Researcher: The target is the ATPase inhibitor subunit zeta from Rhizobium: MNALKMRAEASELSYAREREFQFRVDTQSKMQLALWAAEKLGHVDPNAYADELVTEDIIKRGGAIERLNRDFAEAGISVEGDEILSRLSAVLRQVSADMAA

The starting design is a 90-residue minibinder: MSEERERNRRFGGRIIEAFVKAAEKLSPEIAKQIRKLARKFSAGDSSADILEEFRKAMADNTTGNDEINYLLDSLEGFLSELAEEERASQ

Modelled complex:
């Protein structure tokens, strides 16, 4: 029996299970984070900004956060190093709870 | 049809449209195929049927382009989530 093959198969099953639930939670969380960011940026259409952020995240892993950091830097908005992650964590908890209800 | 099912369906449609827009930036050919799926989703086709059609249509679209492969893997995962949720709500 190939131990590496067993480990790879177990990892794929765990990944598939997390992906089935995690993608929707992650995407909704990033959309809500985008609404917050659009308000700080003064964006006239927050929902359009949220769609753009999700689109960037679909193109590249981490694309939504990269776009958000870039937009804050260009606007001269200073964000503490853990503020975005802390807010995403809080939003993720809320979205997960809403979906479980 | 429940209000929750309608809200989930509306969310699903919005996300599939984001996949179309992302694909338009990478490959017009892939985007055209995803748009066909988006139209079927809007028309009310089950997510399981759309997932099956996606898999059939994308069987020969494996590429060396990591961005396209990532997009297609993500879309398959999302359609799988939708199909499972629809099945579980029966």
């Amino acid at each position: 029996m190939n131990a590496l093959k067993m480990r790879a198969e177990a990892s794929e099953l765990s990944y598939a299970r997390e992906r089935e639930f995690q993608f929707r939670v992650d995407t909704q969380s990033k959309m809500q984070l985008a609404l917050w960011a659009a308000e700080k940026l003064g964006h006239v259409d927050p929902n359009a900004y949220a769609d753009e952020l999700v689109t960037e995240d679909i193109i590249k892993r981490g694309g939504a956060i990269e776009r958000l950091n870039r937009d804050f830097a260009e606007a001269g908005i200073s964000v503490e190093g853990d503020e975005i992650l802390s807010r995403l964590s809080a939003v993720l908890r809320q979205v997960s709870a809403d979906m479980a209800a | 049809m429940s209000e929750e099912r309608e809200r989930n369906r509306r969310f699903g449609g919005r996300i599939i449209e984001a996949f179309v827009k992302a694909a338009e930036k990478l490959s017009p050919e892939i985007a055209k195929q995803i748009r066909k799926l988006a139209r079927k989703f809007s028309a009310g086709d089950s997510s399981a049927d759309i997932l099956e059609e996606f898999r059939k249509a994308m069987a020969d679209n494996t590429t060396g382009n990591d961005e396209i492969n990532y997009l297609l893997d993500s879309l398959e995962g999302f359609l799988s989530e939708l199909a499972e949720e629809e099945r579980a709500s029966q």

How does it sit?

Modeller: Every structure and binding change here is a computational prediction, not an observation. The binder uses helices 1 and 4. Its Phe19, Ala22, Tyr70 and Leu71 gather around target Ile58, while its Phe19, Phe78 and Glu81 lie against target Phe23. Binder Phe11 and Ile15 cover target Thr27. Salt bridges join binder Arg14, Lys25 and Glu85 to target Asp51, Glu56 and Arg24, respectively.

Researcher: What does Ile15Thr + Glu67Tyr do to the binder?

Modeller: It scores far below the start, with no reliable pose. Ile15 rests on target Thr27 and Met31, and Glu67 only grazes target Ile59. Smaller, polar threonine may cover that patch poorly, but either edit could be responsible.

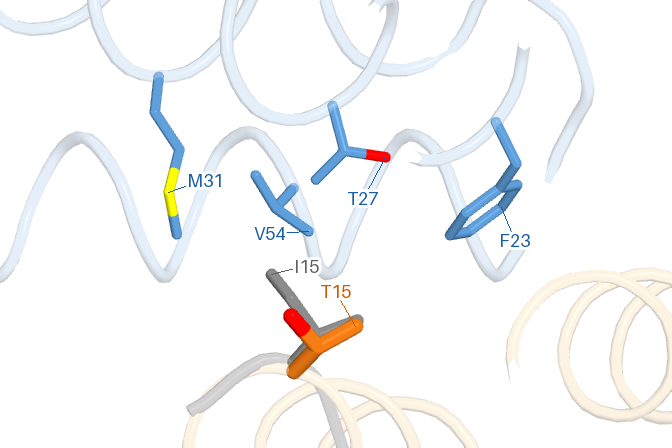
Ile15Thr overlaid on the earlier pose near target Thr27 and Met31, with the old side chain gray, the new one orange and target residues blue. The close-ups each come from a single predicted structure, whose polar contacts are dashed; a bond that most other predictions lack is treated as absent in the text.

Researcher: And Arg14Phe + Ile15Leu + Phe19Met + Leu26Glu?

Modeller: Computed binding drops sharply, and the placement becomes uncertain. Phenylalanine cannot keep Arg14's salt bridge to target Asp51. The next two edits reshape side chains that meet target Met31 and Phe23, while Leu26 has no steady contact. The effects cannot be separated.

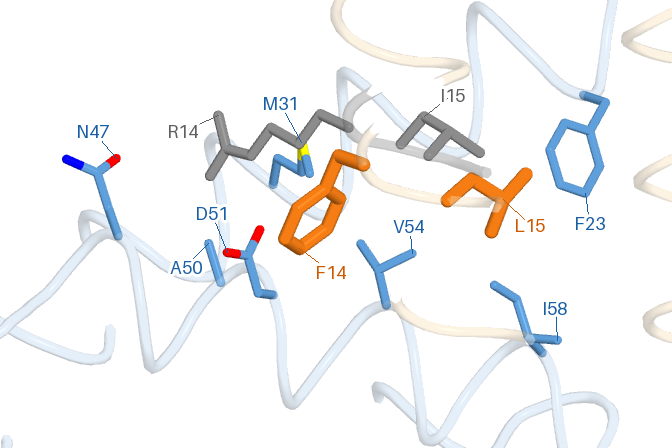
Arg14Phe and Ile15Leu overlaid on the earlier pose near target Met31 and Asp51.

Researcher: What about Ala22Pro + Glu81Ser?

Modeller: The pair is predicted to be very damaging, leaving no dependable pose. Ala22 touches target Ile58 and Ile59, and proline could distort its helix. Serine probably falls short of the backbone of target Phe23 and Arg24, where Glu81 hydrogen-bonds.

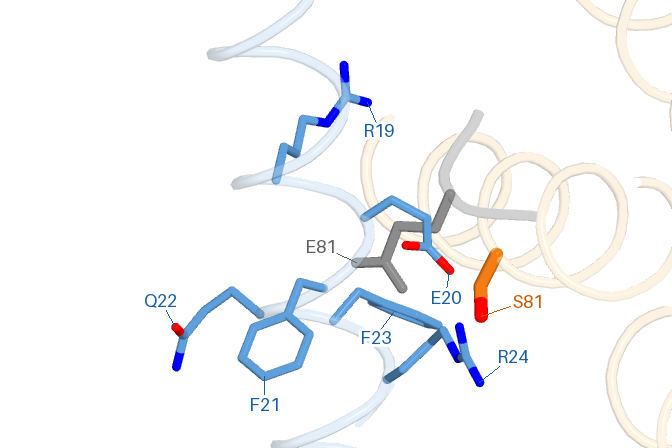
Glu81Ser beside target Arg19 through Arg24.

Researcher: How does Leu26Phe fare?

Modeller: It is a much poorer predicted binder. The ring reaches target Ile59, and binder Ser80 and Glu84 pick up target Glu20 and Arg17. However, binder Lys25 loses its salt bridge to target Glu56, and binder Glu81 loses its hold on target Phe23. The added bulk seems to shift the whole interface.

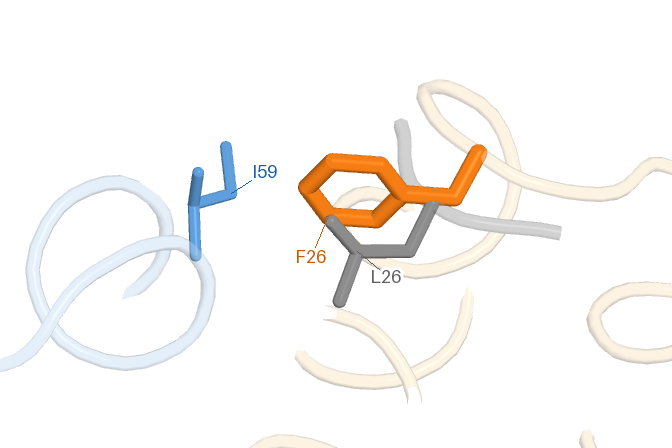
Leu26Phe beside target Ile59.

Researcher: And Leu26Tyr + Glu85Asn?

Modeller: This mutant is expected to hurt badly and has no convincing pose. It puts another ring at position 26 and removes the charge that pairs Glu85 with target Arg24. Both are plausible costs.

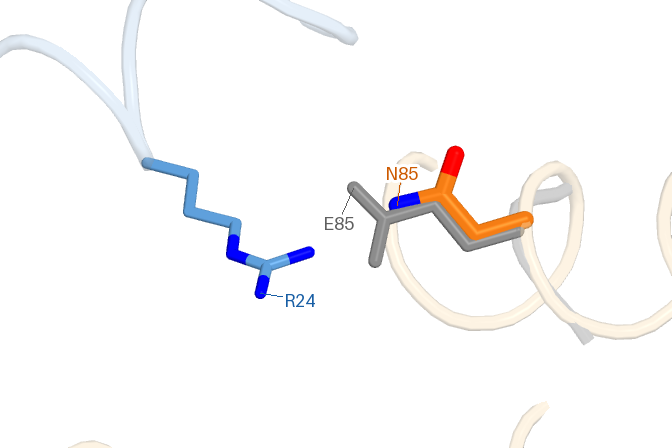
Glu85Asn overlaid on the earlier pose near target Arg24.

Researcher: What happens with Phe19Met + Ala22Val?

Modeller: Computed binding falls steeply, with no trustworthy placement. Phe19 spans target Phe23 and Ile58, which flexible methionine may do less well. Branched valine may also crowd Ala22's place against target Ile58 and Ile59.

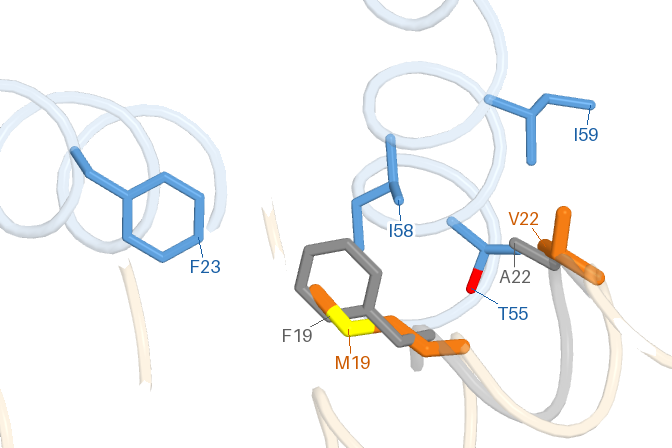
Ala22Val and Phe19Met near target Phe23, Ile58 and Ile59.

Researcher: How about Phe11Tyr + Lys21Ser + Asp73Glu + Glu85Val?

Modeller: It scores far below the incumbent, and its pose is unresolved. Phe11 gains a hydroxyl where it lies on target Arg24, Thr27 and Gln28, and valine cannot keep Glu85's salt bridge. Lys21 and Asp73 have little or no target contact to lose. No single culprit emerges.

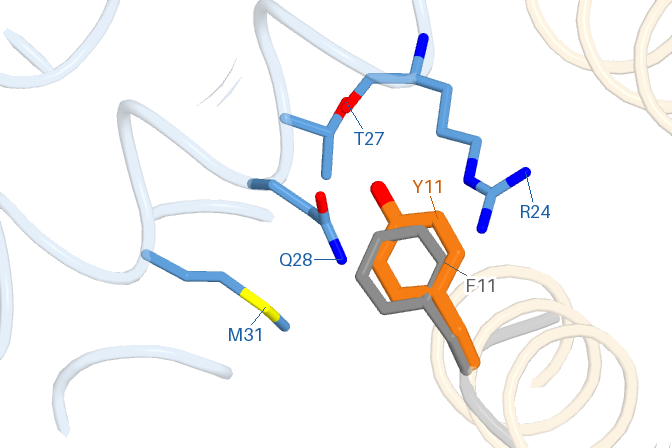
Phe11Tyr overlaid on the earlier pose near target Arg24, Thr27 and Gln28.

Researcher: And Ala22Met + Glu67Ile?

Modeller: These are predicted to be highly damaging, again without a reliable pose. Glu67 is peripheral, whereas Ala22 sits directly against target Ile58 and Ile59. Methionine may not fit there, though no mutant changes position 22 alone.

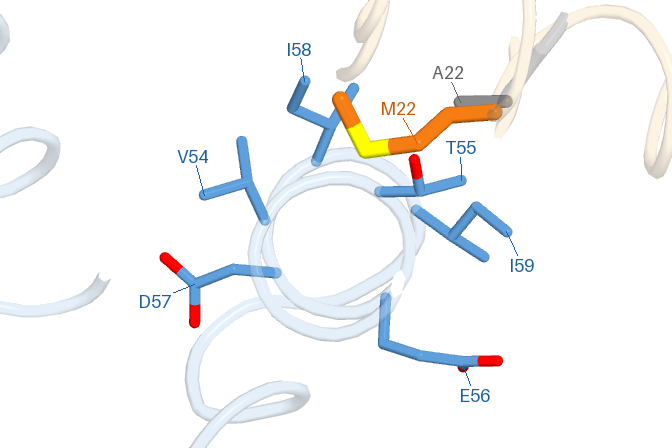
Ala22Met overlaid on the earlier pose near target Ile58 and Ile59.

Researcher: What does Leu26Ala + Gly77Glu give?

Modeller: A far poorer predicted binder, with no clear placement. Neither original residue touches the target steadily, so lost contacts do not explain it. Leu26 might support the binder's fold, or a charge might be unwelcome near target Phe23.

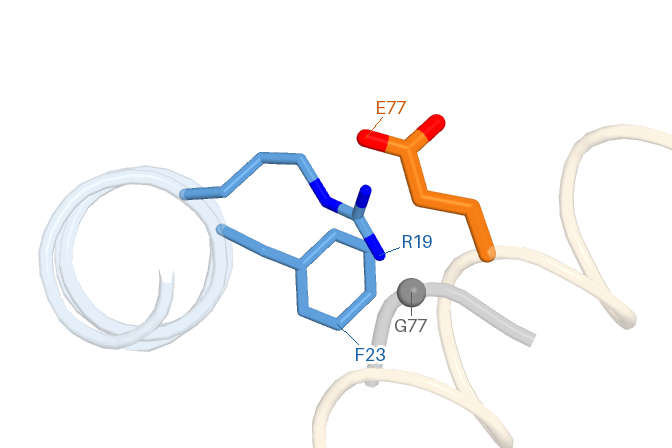
Gly77Glu near target Arg19 and Phe23.

Researcher: What about Arg14Lys?

Modeller: Computed binding goes down sharply, and no dependable pose remains. Arg14 lies on target Met31 while pairing with target Asp51. Lysine keeps the charge, so arginine's reach and flat, hydrogen-bonding tip probably matter too.

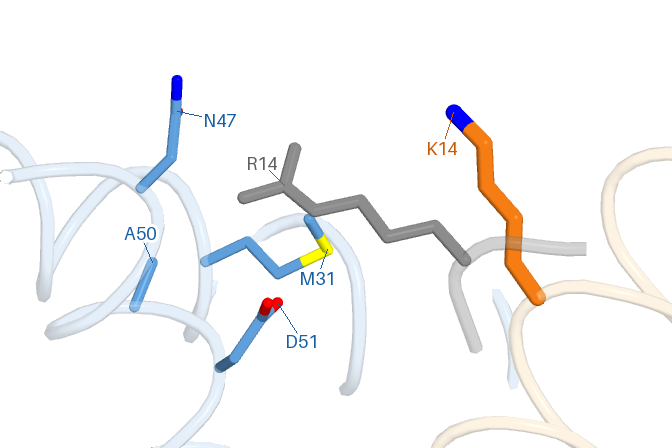
Arg14Lys near target Met31, Asn47 and Asp51.

Researcher: And Phe19Leu + Lys21Arg + Glu67Asp + Asp73Lys?

Modeller: The set is expected to hurt greatly, and the placement is uncertain. Only Phe19 has substantial contacts, so losing its ring between target Phe23 and Ile58 is a reasonable suspect, though unproven. The starting design is still the incumbent.

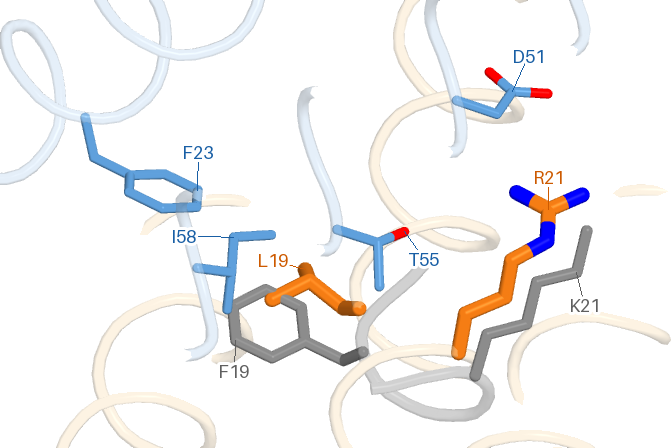
Phe19Leu and Lys21Arg near target Phe23, Asp51, Thr55 and Ile58.

Researcher: How does Lys21Arg + Ser80Arg do?

Modeller: It scores above the start and becomes the incumbent. Lys21 brushes target Thr55, and Arg21 brushes target Asp51 as well. Position 80 has no steady contact before or after. Attraction to acidic target residues might contribute, but these faint contacts do not explain the gain.

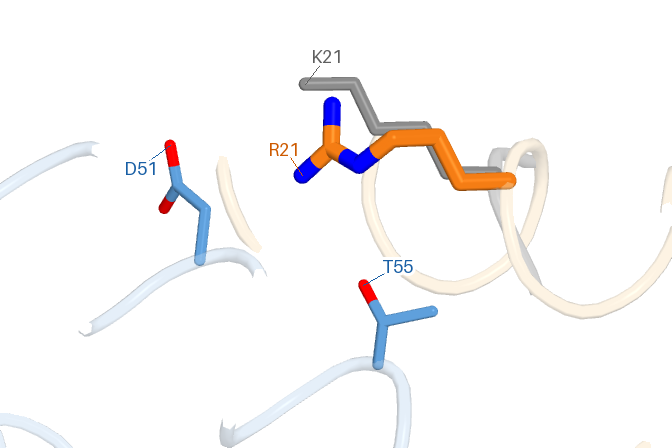
Lys21Arg near target Asp51 and Thr55.

Researcher: With both arginines in place, what about Phe78Tyr?

Modeller: Computed binding goes down, so it is not kept. Either ring meets target Phe23 and Arg24, but binder Asn8 loses its hydrogen bond to target Arg24. The hydroxyl may disturb that arginine's surroundings.

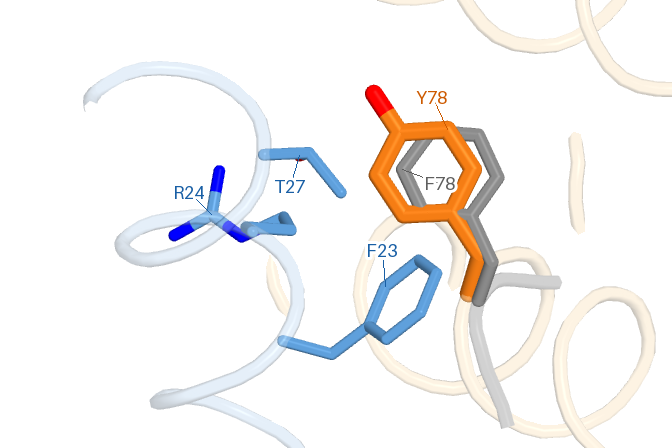
Phe78Tyr near target Phe23, Arg24 and Thr27.

Researcher: And Ile15Met?

Modeller: It scores below the incumbent, so Ile15 stays. Methionine keeps target Thr27 but trades target Met31 for Val54, and binder Phe78 loses contact with target Arg24. Isoleucine's branched shape appears to fit better.

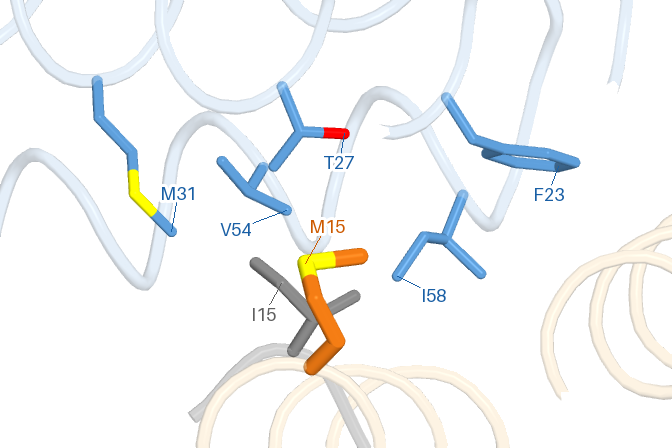
Ile15Met near target Thr27, Met31 and Val54.

Researcher: What does Gly77Leu do?

Modeller: It is predicted to be advantageous and joins the incumbent. Glycine has no steady contact, while leucine reaches target Arg19 and Phe23. It probably covers exposed nonpolar surface, and it may also steady helix 4. The earlier glutamate here is less suited to an aromatic neighbour, though it came with another edit.

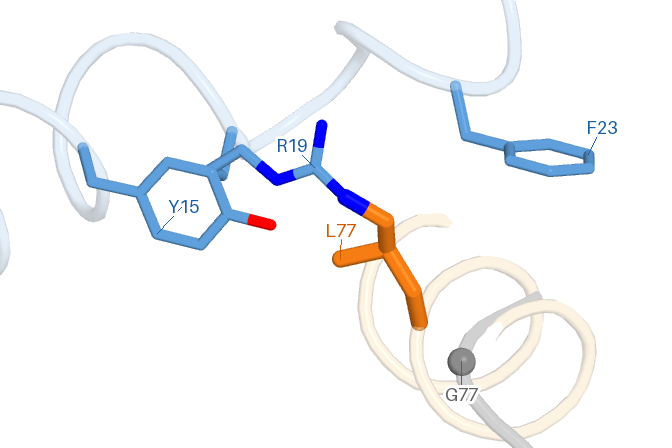
Gly77Leu near target Tyr15, Arg19 and Phe23.

Researcher: And Ala18Ile + Ser74Asn + Phe78Ala + Glu81Asp?

Modeller: This is a better predicted binder, and all four edits are carried forward. Ala18 only skims the target, whereas Ile18 sits against target Asp51, Val54 and Thr55. Asn74 keeps serine's contact with target Phe23 and adds target Ile58, hydrogen-bonding to its backbone. Ala78 still touches target Phe23 without a ring. Asp81 gives up glutamate's backbone hydrogen bonds and broad contact for a salt bridge to target Arg24.

Elsewhere, binder Arg21 now pairs with target Asp51, and binder Lys25 and Leu26 reach target Thr55 and Ile59, respectively. Binder Asn8 slips off target Arg24, and binder Phe11 and Ile15 leave target Thr27. The fit seems to shift toward the stretch from target Asp51 to Ile59, but no edit can take the credit alone.

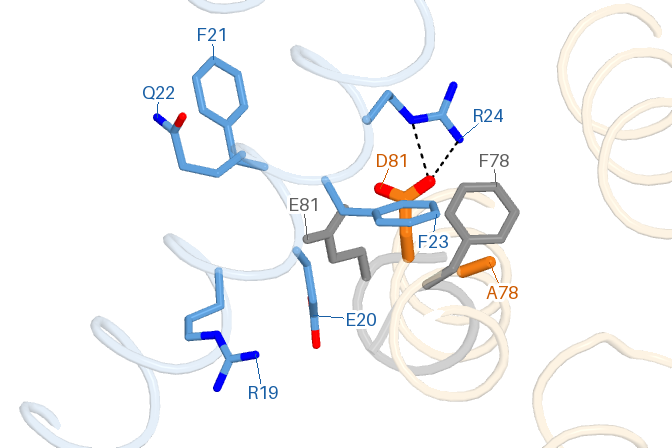
Glu81Asp and Phe78Ala near target Glu20, Phe23 and Arg24.

Researcher: Which design is best overall?

Modeller: That last mutant, which scores far above the start and has a confidently predicted interface. It carries Ala18Ile + Lys21Arg + Ser74Asn + Gly77Leu + Phe78Ala + Ser80Arg + Glu81Asp.

Its sequence is: MSEERERNRRFGGRIIEIFVRAAEKLSPEIAKQIRKLARKFSAGDSSADILEEFRKAMADNTTGNDEINYLLDNLELALRDLAEEERASQ

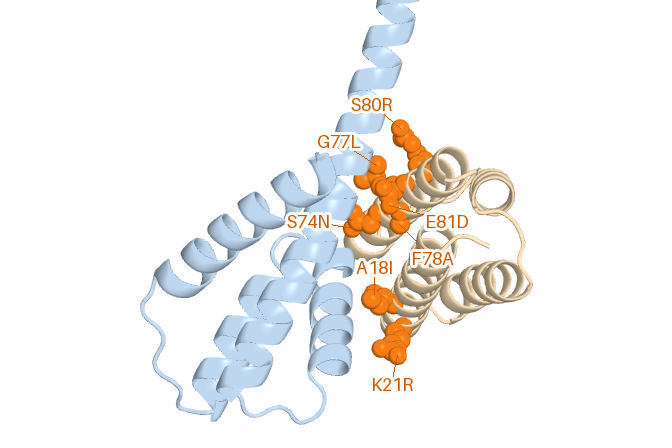
The final complex, with the target pale blue, the binder pale orange and side chains that differ from the start as orange spheres.

Researcher: What does this target want from a binder?

Modeller: The predictions favor nonpolar cover over target Phe23, Val54, Ile58 and Ile59. The binder supplies it with aromatic Phe19 and Tyr70, aliphatic Ile18, Leu26, Leu71 and Leu77, and small Ala22. Polar Asn74 meets the target backbone there, and binder Phe11 rests on target Arg24 and Gln28.

Around that core, they favor matched charges. Binder Arg14 and Arg21 pair with target Asp51, binder Arg80 with target Glu20, and binder Asp81 with target Arg24. Binder Arg87 remains near target Arg17, a possible repulsion left untested.

The clearest things to avoid are lysine at binder position 14, methionine at 15, phenylalanine at 26 and tyrosine at 78, each predicted to hurt on its own. Replacing Phe19, Ala22 or Glu85 also looks risky, though that evidence comes only from combined edits.